The target was a HicB-like antitoxin of toxin-antitoxin system domain-containing protein from Methylobacteriaceae.

Target sequence: MTAYIGILEKEPGTLWGIWFPDLPGCIAAAGTADETISQAGEALAQWFSLMREDGETPPPPRTIEQLRGDADFAEALAAGHMAIVIRPPVDELDLDDGQLRAVDEAAERRGLSRRGVVRAFVLSQISG

Starting minibinder sequence: SDKKNQLAGRVKVVNKKGKEKEVAVFVVEPDVEDMKIEKKDGKVIIKPSPKLSPKNIKRLEKYLQDAIKELDQ

Predicted starting complex, target first:
């Protein structure tokens, strides 16, 4: 159970934003619509991580049919905002902040991205 | 303090009787340095980043206020 409906909207003078009818404390915002959609996936992943730490189960996502009966959802659609299925990215490493800093330092030394240095290390170990 | 500026984590809410709980809040945007959560006269007020929309600020305020009301029940 990993996908939720997000509402993509833009107001003059502000960032693009995505809010989730089922997850009121979870919001993403960025300078473009595409970036905001990407950030919304990260926001979901982080929000679930916090709930998991608390031992809580996330609420089940409502279907489009169920949301059509929700006044806030209906108002957003009438205003021309977009309903988008948002899925969190897969995070198989689950590194903490200190571990991520160490990875980023190694990446900088090698002129690689974070993903690039992790990939290179994994491949070197399974080849040997 | 880091440049990964997110209003993220657990926010503690307290009712008038001193009961408290933590709720999850996660806001992802670049440069969220100025967002602050304040309580005044029993209401939650979020001092917004100028970049985050007023509607989303109100959604966060309502979420936190609703969490306080749940403590009263």

All structures and effects on binding came from a predictive model's assessment of the interface, and none was measured.

## Design 1: A24N and S53L

In the starting binder, the first reference, Ala24 on strand 2 touched target Trp47, and loop residue Ser53 touched target Glu11 and Thr14. With A24N and S53L, predicted binding was essentially unchanged. Asn24 added target Leu50, and Leu53 added target Glu9, Lys10 and Gly17, but binder Lys55 lost its salt bridge to target Glu11, which may have offset the extra packing.

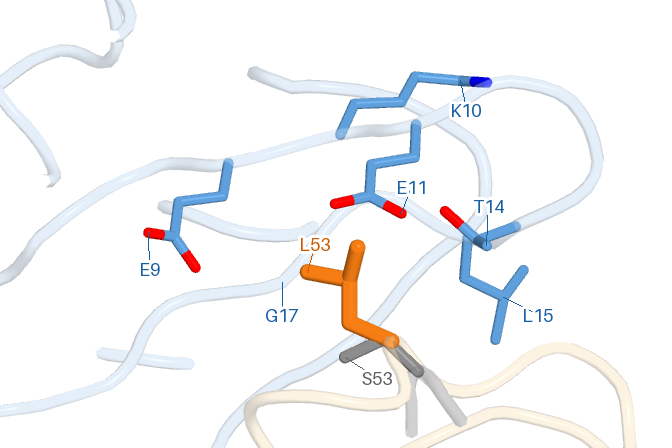
S53L beside target Glu9, Glu11 and Thr14, with the old side chain gray, the new one orange and target residues blue. Dashes in these pictures mark polar contacts in a single prediction; only those that persist from model to model count as bonds in the text.

## Design 2: F26V

F26V replaced a strand 2 phenylalanine that lay against target helix residues Ala43 and Gln46 and made backbone hydrogen bonds with target Gly25 and Ile27. The design ranked higher and became the reference. Val26 kept these interactions and also reached target Cys26 and Trp47. A compact, β-branched side chain favors strand geometry and probably fitted better between the target's strand and helix.

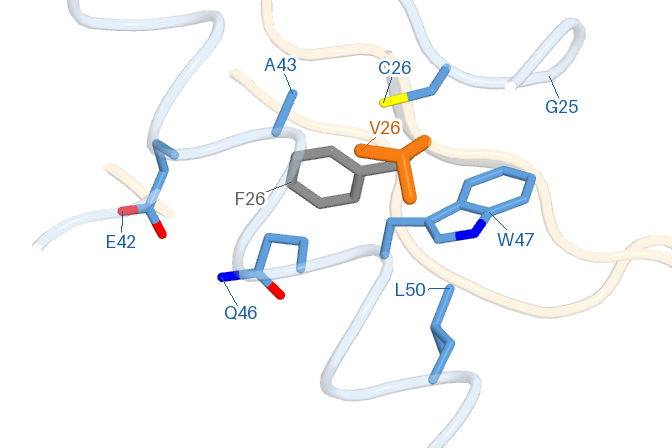
F26V among target Cys26, Ala43, Gln46 and Trp47.

## Design 3: V26T and V28W

V26T and V28W altered two valines on strand 2. Val26 contacted target Cys26, Ala43, Gln46 and Trp47, while Val28 touched target Gln39 and Ala43 and paired with the backbone of Ile27 and Ala29. Predicted affinity was lower. Thr26 lost target Cys26 and Trp47, and Trp28 reached target Ala30 but lost Ala43 and the bond to Ile27. Added polarity, added bulk or both may have loosened the strand.

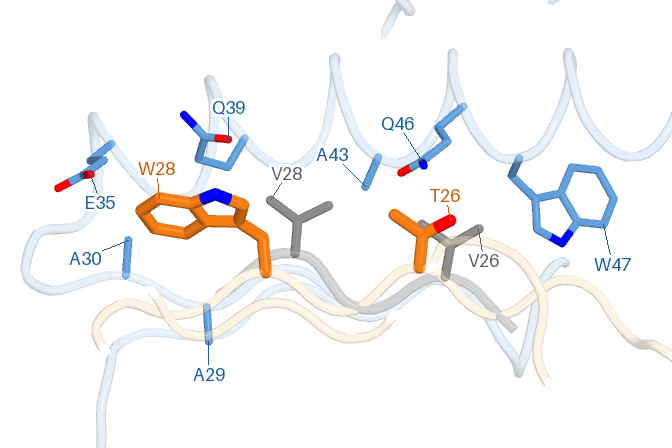
V26T and V28W with target Ala30, Gln39, Ala43 and Gln46.

## Design 4: V25N

V25N changed a strand 2 residue that only grazed target Gly25 and Leu50. By the model, the design was less likely to bind. It could not be placed reliably on the target, so contacts offered no explanation. Valine may have supported the binder's own sheet, a role for which asparagine is poorly suited.

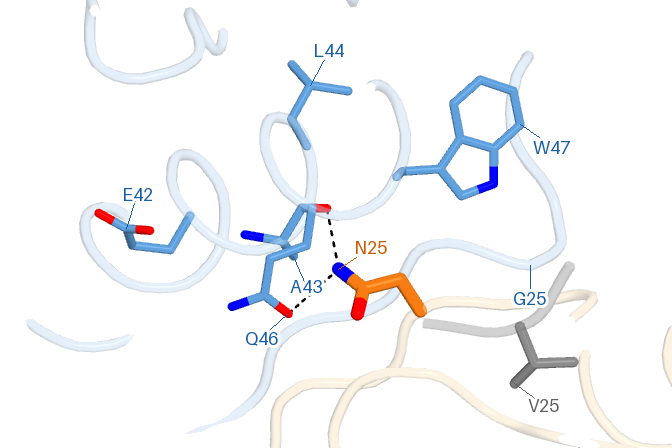
V25N with target Gly25, Ala43, Gln46 and Trp47.

## Design 5: A24P and E29A

A24P replaced the strand 2 alanine against target Trp47, and E29A shortened a loop glutamate touching target Ala29. The predicted gain was large, and both changes entered the reference. Binder Pro24 contacted target Met51 as well as Trp47, the new alanine kept the glutamate's contact, and binder Arg10 gained packing against target Asp54. Proline's rigid, nonpolar ring may have suited this hydrophobic patch, and removing a charge beside a nonpolar residue may also have helped. The two effects were not separated.

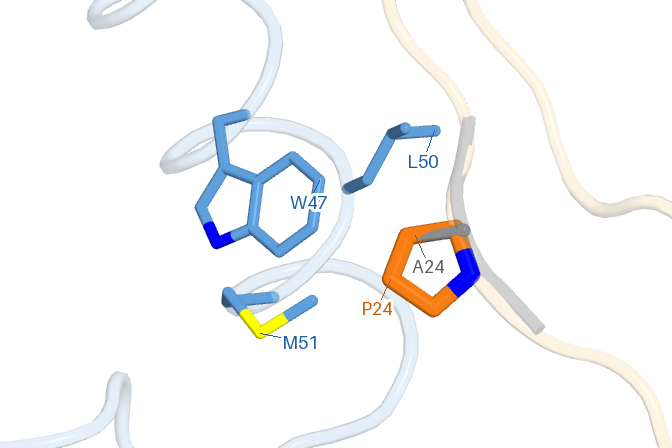
A24P beside target Trp47, Leu50 and Met51.

## Design 6: P24M and R59V

P24M replaced the proline touching target Trp47 and Met51. R59V removed a helix 1 arginine that rested on target Trp19 and formed a salt bridge with Glu9. The design ranked about level with the reference. Met24 added target Leu50, while Val59 lost the salt bridge but touched target Trp19 and Pro24. Nonpolar packing may have compensated for the missing charge pair.

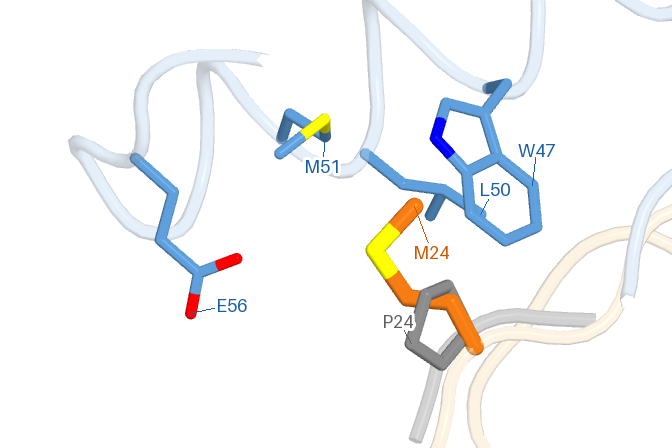
P24M with target Trp47, Leu50 and Met51.

## Design 7: P30L

P30L changed the loop proline just beyond strand 2, which contacted target Leu15. Predicted binding was reduced. Leu30 left Leu15 for target Ala30, Glu35 and Gln39 and made a backbone hydrogen bond with target Ala29. These added contacts did not explain the loss; proline's restraint of the loop, or its contact with Leu15, may have mattered more.

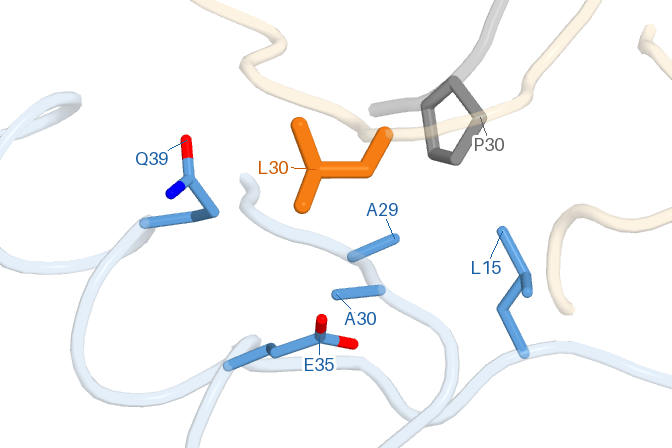
P30L among target Leu15, Ala30, Glu35 and Gln39.

## Design 8: D2N and K39S

D2N, near the binder's amino terminus, and K39S, on strand 3, replaced charged residues that had no persistent contact with the target. Predicted affinity was higher, making this design the new reference. Neither new residue engaged the target steadily, although binder Gln6 gained packing against target Gln46 and binder Leu60 lost target Gly25. The contacts gave no clear explanation, and the effect was presumably indirect.

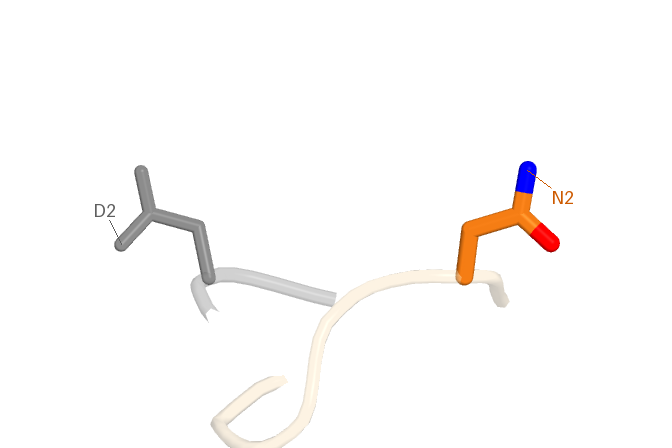
D2N, with the old binder laid onto the new pose and no target residue close enough to draw.

## Design 9: V26F and A29S

V26F restored phenylalanine where valine met target Cys26, Ala43, Gln46 and Trp47, and A29S added a hydroxyl to the loop residue touching target Ala29. The design ranked far lower. Phe26 kept its backbone bonds but lay only against target Gln46 and Leu50, and Ser29 made little contact. On strand 1, binder Gln6 and Ala8 lost their packing against target Gln46, and Arg10 its hydrogen bond to the backbone of target Leu50. The ring probably crowded this region, consistent with design 2, though serine may have contributed.

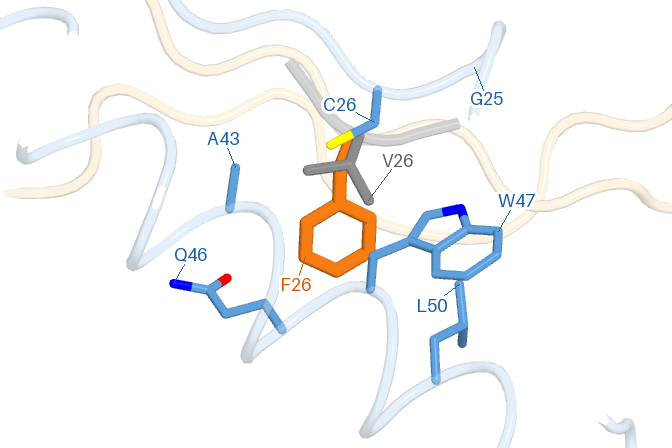
V26F with target Cys26, Ala43, Gln46 and Leu50.

## Design 10: A29Y and R59W

A29Y enlarged the loop alanine touching target Ala29, and R59W replaced the helix arginine contacting target Glu9 and Trp19. A large predicted loss followed. Tyr29 added target Leu15, and Trp59 spread over target Trp19, Pro21, Pro24 and Asp72 without the Glu9 salt bridge. Binder Val26 lost target Cys26, and binder Arg10 its salt bridge to target Glu56. Accommodating the two rings may have disturbed the fit elsewhere.

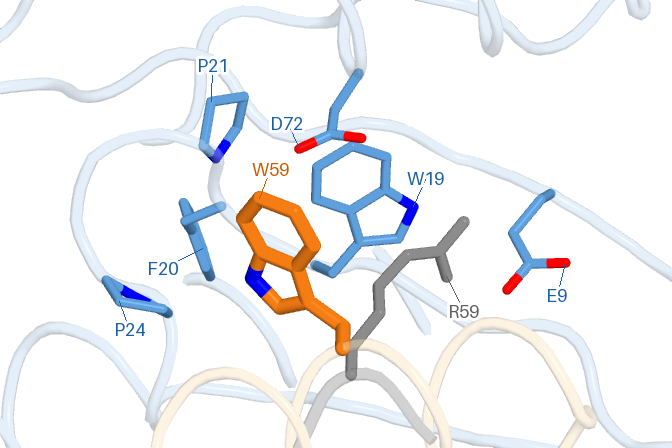
R59W near target Glu9, Trp19, Pro21, Pro24 and Asp72.

## Design 11: V25S and R59W

Here R59W, again removing the arginine at target Glu9 and Trp19, accompanied V25S, at the strand position that skimmed target Gly25 and Leu50. Predicted binding was reduced. Ser25 remained at the margin, Trp59 touched target Trp19 and Asp72, and binder Arg10 again lost its salt bridge to target Glu56. That recurrence suggested a cost from tryptophan, but design 4 also implicated the loss of Val25.

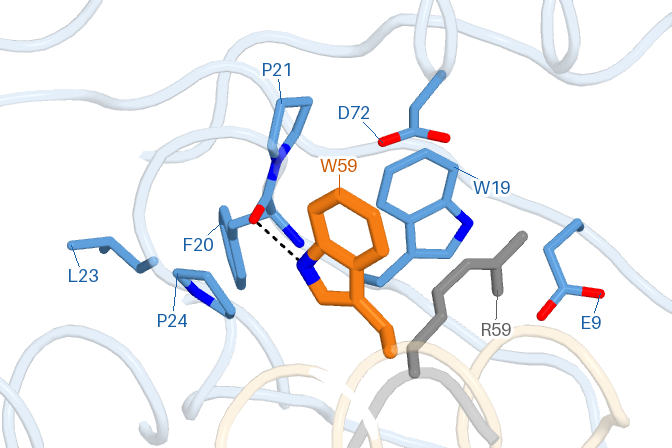
R59W with target Glu9, Trp19 and Asp72.

## Design 12: Y63V

Y63V shortened a helix 1 tyrosine lying on the target loop at Pro24 and Gly25. Predicted affinity stayed about the same. Val63 retained only target Pro24, while binder Ser53 gained contact with target Glu11. The aromatic ring therefore appeared dispensable.

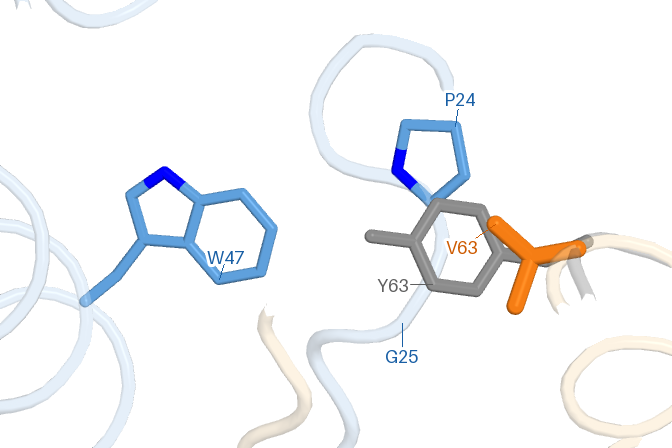
Y63V beside target Pro24 and Gly25.

## Design 13: K51F and R59I

K51F changed a loop lysine that touched target Leu15 and bonded to its backbone, while R59I replaced the arginine at target Glu9 and Trp19. There was no clear predicted gain or loss. Phe51 preserved both Leu15 interactions, and Ile59 contacted target Trp19 and Pro24. Binder Lys55 also settled against target Glu9 and Trp19, possibly helping to offset the lost salt bridge.

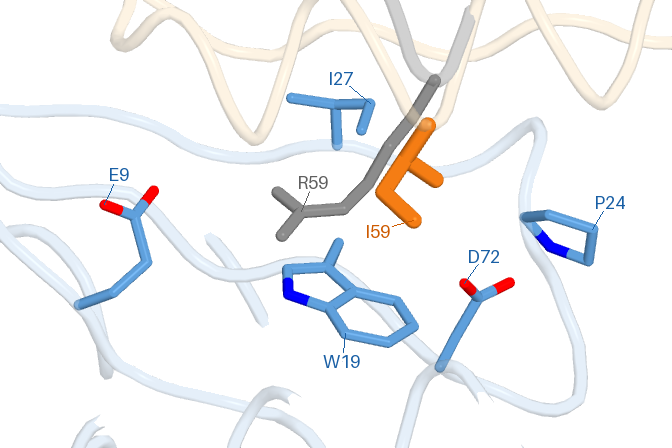
R59I among target Glu9, Trp19 and Pro24.

## Design 14: R10Y and Y63L

R10Y replaced the strand 1 arginine that formed salt bridges with target Asp54 and Glu56 and bonded to the Leu50 backbone. Y63L removed the ring over target Pro24 and Gly25. Predicted binding was essentially unchanged. Tyr10 lay against target Leu50 and Asp54 and hydrogen-bonded to the latter, perhaps substituting for the charge pairs. Leu63 kept target Pro24, and binder Gln6 gained a hydrogen bond to target Glu42.

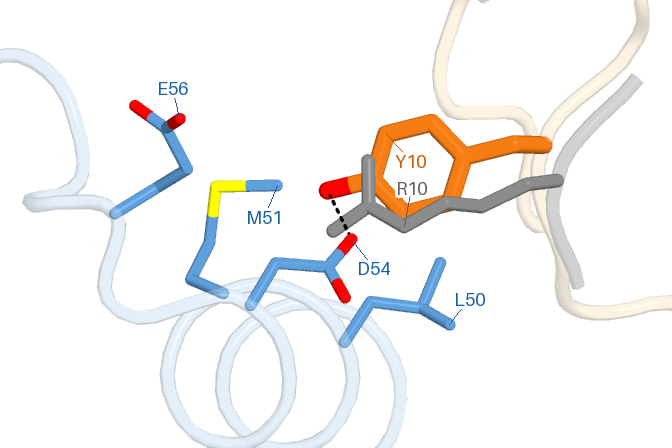
R10Y with target Leu50, Asp54 and Glu56.

## Design 15: Q6T and K51L

Q6T shortened a strand 1 glutamine that touched and hydrogen-bonded to target Gln46, and K51L replaced the lysine at target Leu15. The design ranked alongside the reference. Thr6 kept the packing without the hydrogen bond, suggesting that this bond contributed little. Leu51 retained both its packing and its backbone bond, which needs no particular side chain.

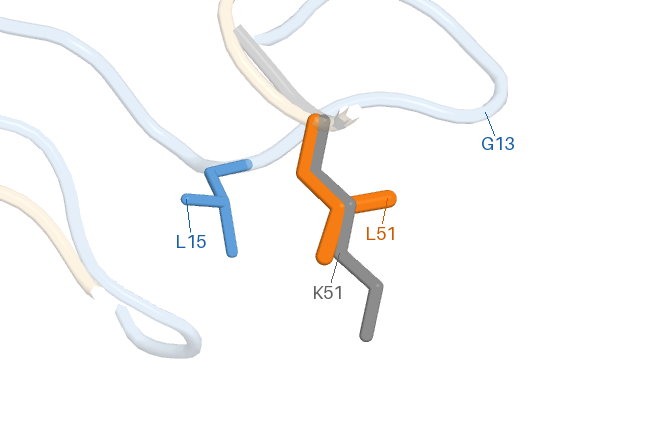
K51L near target Gly13 and Leu15.

## Design 16: V26F and Y63L

V26F enlarged the valine contacting target Cys26, Ala43, Gln46 and Trp47, and Y63L replaced the tyrosine on target Pro24 and Gly25. The model rated this design far less likely to bind. Phe26 lost target Cys26, Leu63 lost target Gly25, and strand 1 shed the same contacts as in design 9. Because smaller residues at binder position 63 had been tolerated, phenylalanine was the likelier cause.

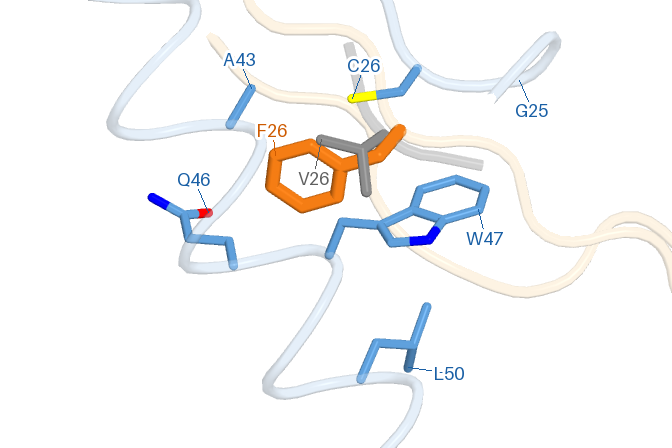
V26F among target Cys26, Ala43, Gln46 and Trp47.

## Final design and predicted preferences

Design 8 was the best overall and ranked far higher than the start. It carried D2N, A24P, F26V, E29A and K39S.

Final sequence: SNKKNQLAGRVKVVNKKGKEKEVPVVVVAPDVEDMKIESKDGKVIIKPSPKLSPKNIKRLEKYLQDAIKELDQ

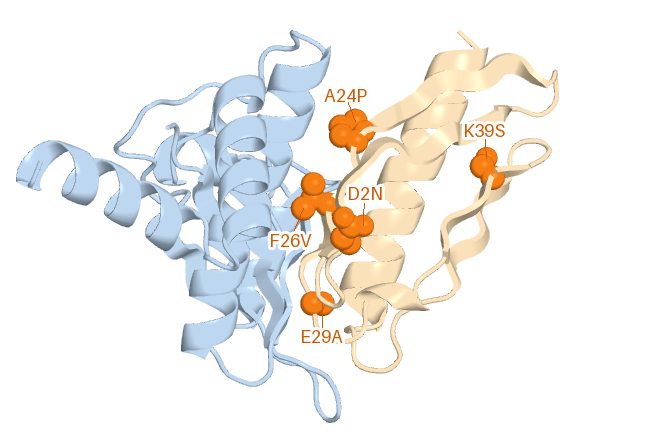
The final complex, with the target pale blue, the binder pale orange and side chains differing from the start as orange spheres.

The predictions favored a binder whose strand 2 paired with the target backbone at Gly25, Ile27 and Ala29, with compact, nonpolar valines at binder positions 26 and 28 facing the target helix. Valine over phenylalanine at 26 was the best-supported preference. Around this core, the favored binder had Val25, Pro30, a small alanine at 29, and a nonpolar residue at 24, proline or methionine, against target Trp47 and Met51. Binder Asn2 and Ser39 were favored as a pair, for unclear reasons.

The flanking contacts were more tolerant, although mostly tested in pairs. The binder accepted glutamine or threonine at 6 against target Gln46, arginine or tyrosine at 10 beside target Asp54, and lysine, phenylalanine or leucine at 51 against target Leu15. Arginine, valine or isoleucine served at 59 on target Trp19, and tyrosine, valine or leucine at 63 on target Pro24.

The predictions disfavored binder Phe26, Asn25 and Leu30, the combination of Thr26 with Trp28, and Trp59 with either Tyr29 or Ser25. Larger side chains often reached more of the target without a predicted gain, and a close fit along the paired strand appeared to matter more.